Student: The target is Host factor-I protein, with this sequence: MKYMHMFFDSILMYLEHYEMPCTFVLSNGKPLKGKVVGRDKYMIYVETEEKQHFLFKSNVMDVIPNEKIDLKTAKESVKNHLSKKTRSGI

The starting minibinder is: MSEEERKEAEEMIKEFEEQVKIFLPMLDAALEAIKKSGGNEKVKERQQIMAVFMAFGVISNYDQLEKKGIATPEHNRMLIELLQKALEVLN

Co-folded model of the target and the binder:
Amino acid sequence: MKYMHMFFDSILMYLEHYEMPCTFVLSNGKPLKGKVVGRDKYMIYVETEEKQHFLFKSNVMDVIPNEKIDLKTAKESVKNHLSKKTRSGI
Amino acid sequence: MSEEERKEAEEMIKEFEEQVKIFLPMLDAALEAIKKSGGNEKVKERQQIMAVFMAFGVISNYDQLEKKGIATPEHNRMLIELLQKALEVLN
């Protein structure tokens, strides 16, 4: 249970960082298209074209990135972070 | 440091340390899943996406510790170990 919540938060952090357009499937089955602009322990802050939404995480059944995850770019970003942190940490 | 600031720092540290502790075995499991699949492209891609999410989550939390000046050398070693393992999955 705890690790599932931590992993979900990591997904949201990634989506927020890249300003990824997403489709959020809510507990009532309604789709909401927008991007993550913030979050806290219980809520996801989503910005759509003209509105801001505050969604309880418990009401989100699915988060669908509308763009393909670019693994090549992400791998390079992780490599760069590793190199930077290895130099600073030593 | 105020009591509120100390509690916030303790929560940030706890979150980072628990995240690494949970994600390291998940990254090991990802490597095993790819190996057991014989390098199946769909299995590999799924595990690699998970590794990306785990790496970014840990990077984000570590950077918050660093910005606040509460990251320790041990936290740096934990981050390095996790990122190295994530890169093994992404290889």

All structures and binding outcomes here are computed predictions, not measurements.

What does Y62->F, in the binder's second helix, do?

Tutor: Predicted affinity stays about the same. Either ring rests against target K85, so the hydroxyl seems dispensable, although binder D63 loses its salt bridge to that lysine. The starting design remains the parent, the design on which the next mutant is built.

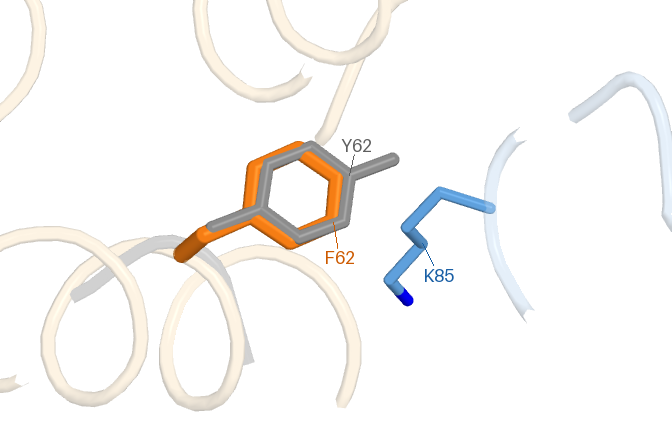
Y62->F beside target K85, with the old side chain gray, the new one orange and target residues blue. Throughout, dashed lines are the polar contacts of just the one model drawn; the text goes by what most predictions agree on, which may be fewer bonds.

Student: What about I22->E/E45->D/L90->K, one substitution in each helix?

Tutor: The modelled interaction gets weaker, so the parent stays. E22 still lies against target Y3 and M6, but puts a charge on a greasy patch. The shorter D45 loses a faint touch with target K68 and L71, and K90 only grazes target K75, where leucine packed. Burying an acid or pairing like charges could be costly, but their effects aren't separated here.

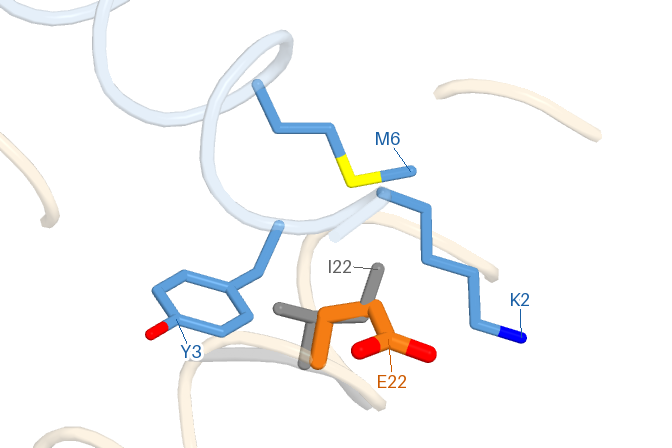
I22->E with target K2, Y3 and M6.

Student: And E18->S/I22->Y/E45->D?

Tutor: This set is predicted to be harmless, but brings no gain and isn't kept. Binder position 18 trades a salt bridge with target K2 for packing against M6, while Y22 keeps target Y3 and lets go of M6. D45 just brushes target L71. The salt bridge appears replaceable, at least in this combination.

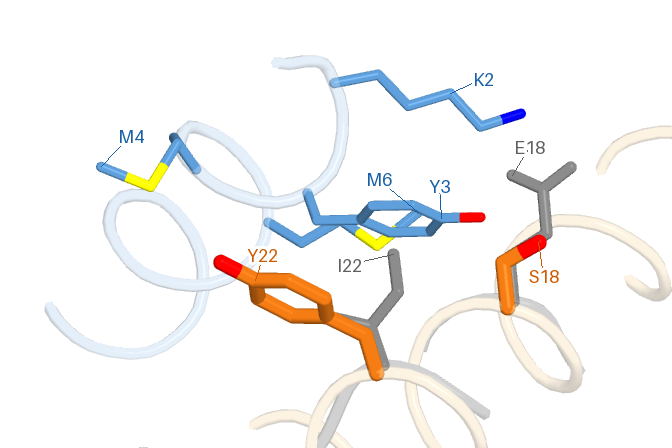
I22->Y and E18->S with target K2, Y3, M4 and M6.

Student: How does Q19->E/A55->S/G57->A fare?

Tutor: Predicted affinity decreases, and the mutant is dropped. Binder position 19 gives up its hydrogen bond to target S10 and lies against M6 instead. S55 brings a polar hydroxyl to the hydrophobic target V78, A57 now presses on target S10, and binder I49 loses target L71. Either misplaced polarity or crowding could be responsible.

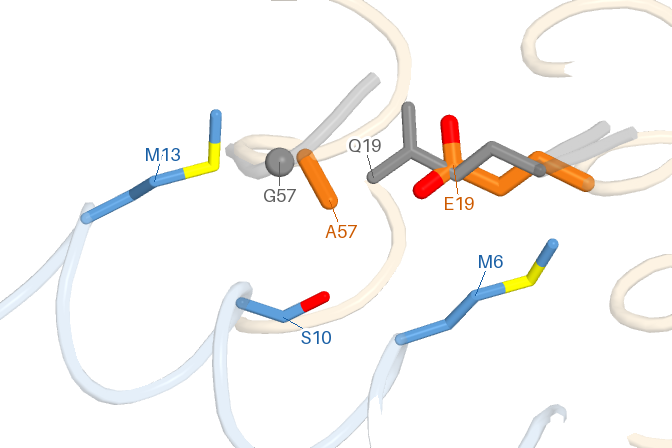
Q19->E and G57->A with target M6, S10 and M13.

Student: What happens with K35->A, in the first helix?

Tutor: The modelled interaction is essentially unchanged. Neither side chain has a lasting contact with the target, which probably explains why. The parent stays.

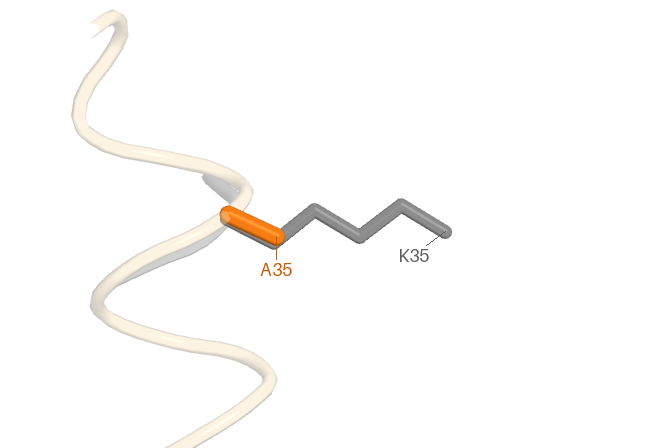
K35->A, with no target residue near enough to draw.

Student: What about Q19->M/S60->G?

Tutor: This pair is predicted to strengthen binding and becomes the parent. M19 exchanges the hydrogen bond to target S10 for packing against target M6, a natural partner for a flexible, nonpolar side chain. Binder F23 also picks up target Y3. In the second helix, position 60 only skims target M13 before and after. Better hydrophobic packing is a plausible cause, though neither substitution is tested alone.

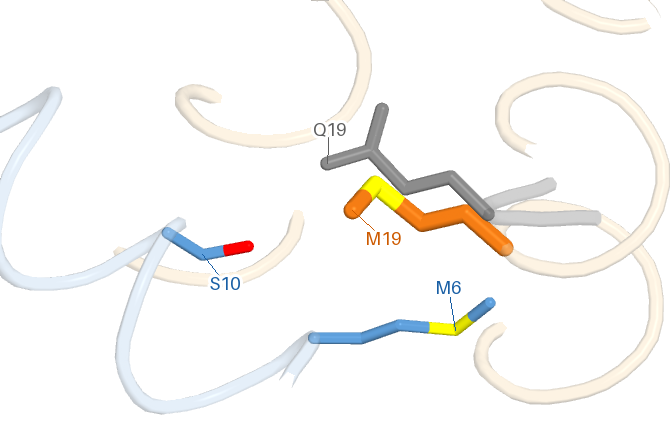
Q19->M with target M6 and S10.

Student: What does A33->T/E41->P/Y62->F do on that parent?

Tutor: Predicted affinity increases, and all three are carried forward. The contacts don't explain it. Binder positions 33 and 41 have no stable target contact either way, while F62 still leans on target K85 and binder D63 again loses its salt bridge. Y62->F alone was neutral earlier. Proline near the start of the second helix might favor the binder's fold, but that is conjecture.

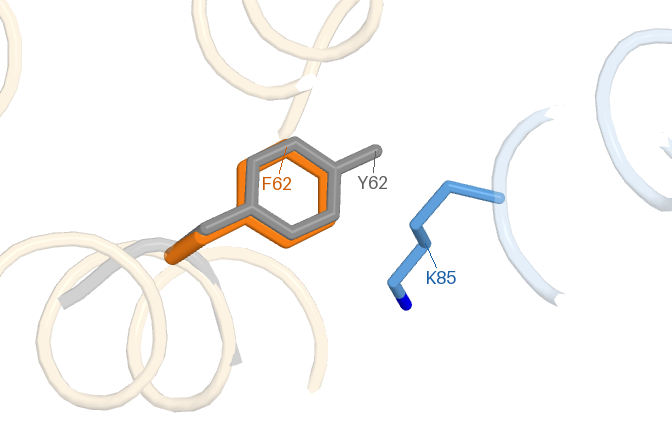
Y62->F with target K85.

Student: And Q48->V/F56->L/N61->L, all in the second helix?

Tutor: The modelled interaction gets far weaker, so none is kept. Binder F56 nestles among the rings of target Y14, H17 and Y18. Leucine keeps Y14 and reaches target V78, but loses H17 and Y18. Binder I49 and V52 also lose target I69 and Y14, respectively. V48 still meets target L71, and position 61 remains at the fringe of target M13. I suspect the disrupted aromatic cluster most, though the other substitutions may contribute.

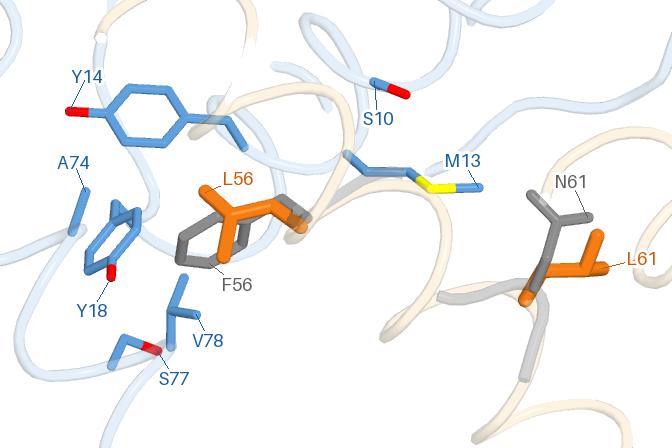
F56->L and N61->L with target residues including M13, Y14, Y18 and V78.

Student: How about I22->L/N76->Q?

Tutor: The pair is predicted to be harmful, and the parent stays. L22 still contacts target Y3 and M6, and Q76, in the third helix, retains the hydrogen bond to the backbone of target K85. Binder F23 even gains target F7. These contacts offer no clear reason, though altered branching or a longer amide side chain might fit less comfortably.

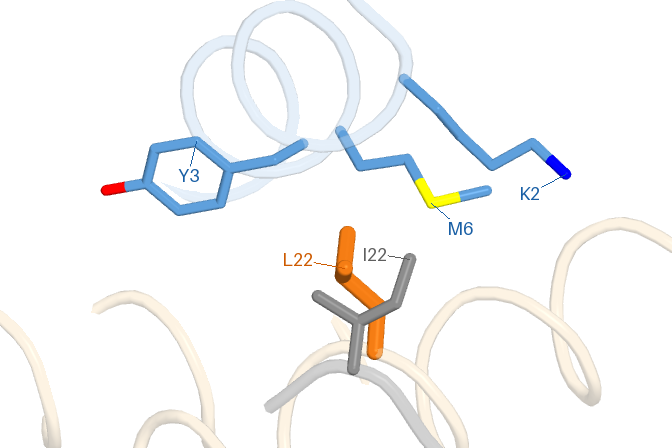
I22->L with target K2, Y3 and M6.

Student: What does G57->T do by itself?

Tutor: It is predicted to destabilize the complex greatly and is discarded. Glycine, in the second helix, hardly reaches target S10 and M13, whereas threonine packs against S10 and hydrogen-bonds to it. Binder F53 also gains S10 and binder E45 forms a salt bridge with target K68, while binder F23 loses target Y3. The branched side chain probably wedges into a tight space and shifts the interface. Added contacts need not mean a better fit.

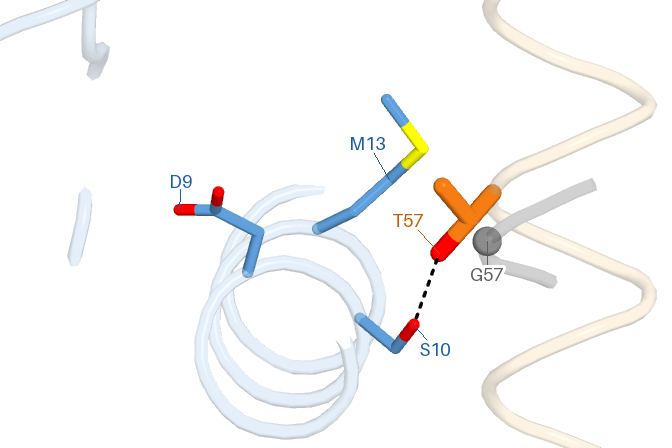
G57->T with target D9, S10 and M13.

Student: What about N40->D/G60->S/K67->A?

Tutor: Predicted affinity decreases, so the parent is retained. Binder positions 40, in a loop, and 67 stay clear of the interface. The restored serine packs against target M13, which glycine only skimmed, and hydrogen-bonds to target R39. Alongside the earlier gain with Q19->M/S60->G, this hints that glycine suits position 60, but both comparisons include other substitutions.

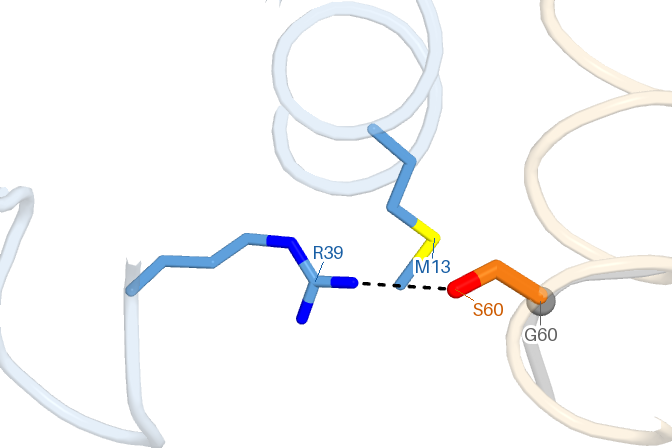
G60->S with target M13 and R39.

Student: And F23->Y, in the first helix?

Tutor: The modelled interaction gets stronger, and this mutant becomes the parent. The ring keeps its packing against target Y3 and M6, while the new hydroxyl hydrogen-bonds to target S10 and the backbone of M6. Binder I22 loses target Y3, apparently an affordable price. This substitution is isolated, so it earns the credit, probably because it satisfies polar partners while preserving the aromatic fit.

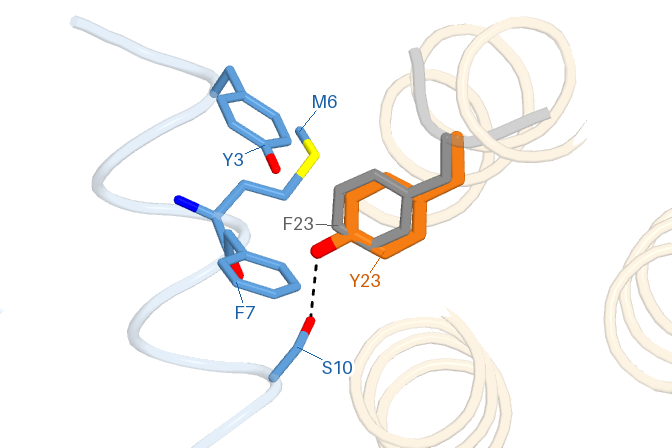
F23->Y with target Y3, M6, F7 and S10.

Student: What does reversing a charge with R77->E do?

Tutor: Predicted affinity hardly moves. This third-helix position has no persistent target contact with either charge, which fits the indifference. It isn't carried forward.

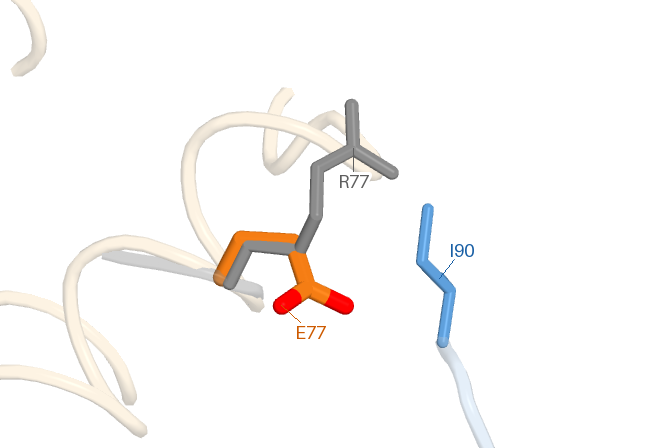
R77->E with target I90.

Student: How does M19->Y fare?

Tutor: It is predicted to be harmless, with no real gain, so methionine stays. Tyrosine keeps the packing against target M6 and adds a hydrogen bond to its backbone, while binder Y23 gains one to the backbone of target F7. Those bonds may only repay the cost of taking polar groups out of water.

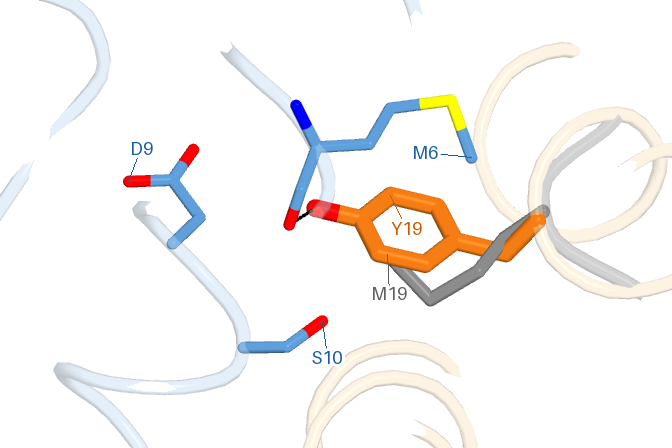
M19->Y with target M6, D9 and S10.

Student: What about Q48->N/L83->F?

Tutor: Together they are predicted to weaken binding sharply, and neither is kept. In the parent, Q48 lies against target L71, and L83, in the third helix, fits among target V78, H81 and L82. The mutant cannot be placed reliably on the target, so its contacts are unknown. Phenylalanine may overfill leucine's space, but the shorter N48 could matter too.

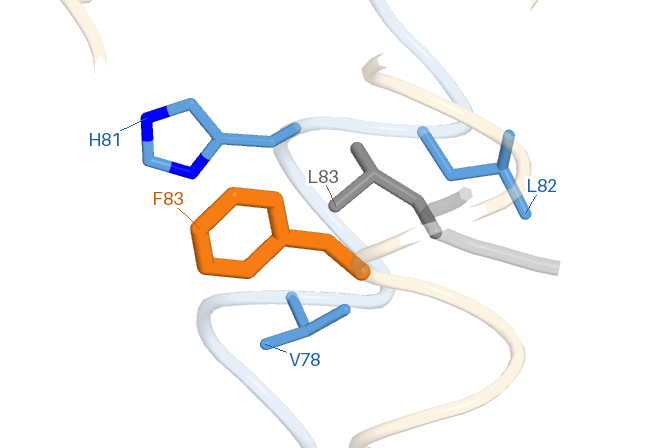
L83->F with target V78, H81 and L82, with the mutant overlaid on the parent's pose.

Student: And Q48->W?

Tutor: The modelled interaction is about as strong as before, and the parent stays. Tryptophan rests against target L71 just as glutamine does, suggesting room for bulk here but no reward for it.

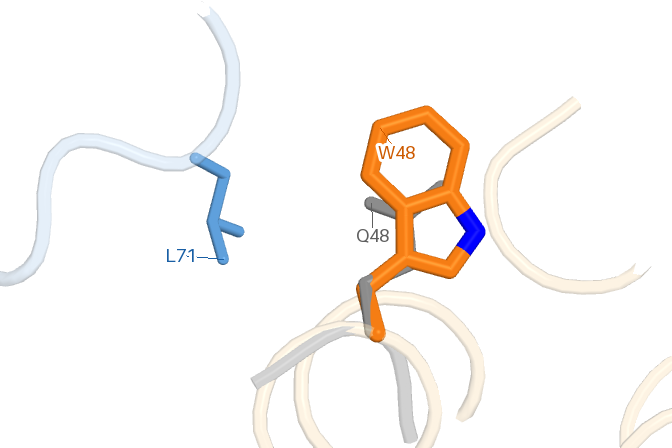
Q48->W with target L71.

Student: Which design comes out best overall?

Tutor: The one carrying Q19->M/F23->Y/A33->T/E41->P/S60->G/Y62->F. Its predicted binding is far stronger than the starting design's, and its interface is modelled with confidence.

Its sequence is: MSEEERKEAEEMIKEFEEMVKIYLPMLDAALETIKKSGGNPKVKERQQIMAVFMAFGVIGNFDQLEKKGIATPEHNRMLIELLQKALEVLN

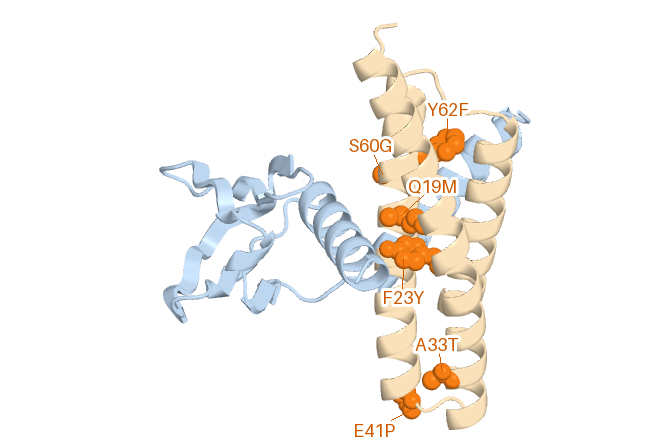
The whole final complex, with the target pale blue, the binder pale orange and side chains that differ from the start as orange spheres.

Student: So what does this target want from a binder?

Tutor: The predictions favor a mostly hydrophobic face spread over three helices, with well-placed polar groups. In the binder's first helix, they favor tyrosine at 23, packing against target Y3 and M6 while hydrogen-bonding to S10 and the M6 backbone. Methionine or tyrosine at 19 and isoleucine at 22 help cover target M6.

In the second helix, the favored design keeps aromatic F53 against target F7, I11, Y14 and I69, though that position is never varied, and F56 among target Y14, H17 and Y18. The predictions favor glycine at 57 and, less certainly, at 60. Either phenylalanine or tyrosine at 62 serves against target K85, which also forms a salt bridge with binder E66. In the third helix, N76 bonds to that lysine's backbone, while leucines at 83, 87 and 90 line the target helix from K75 to L82.

The clearest thing to avoid is a side chain as bulky as threonine at 57. The combined mutants also caution, with less certain blame, against charges at binder positions 19, 22 and 90, removing the ring at 56 and enlarging the leucine at 83.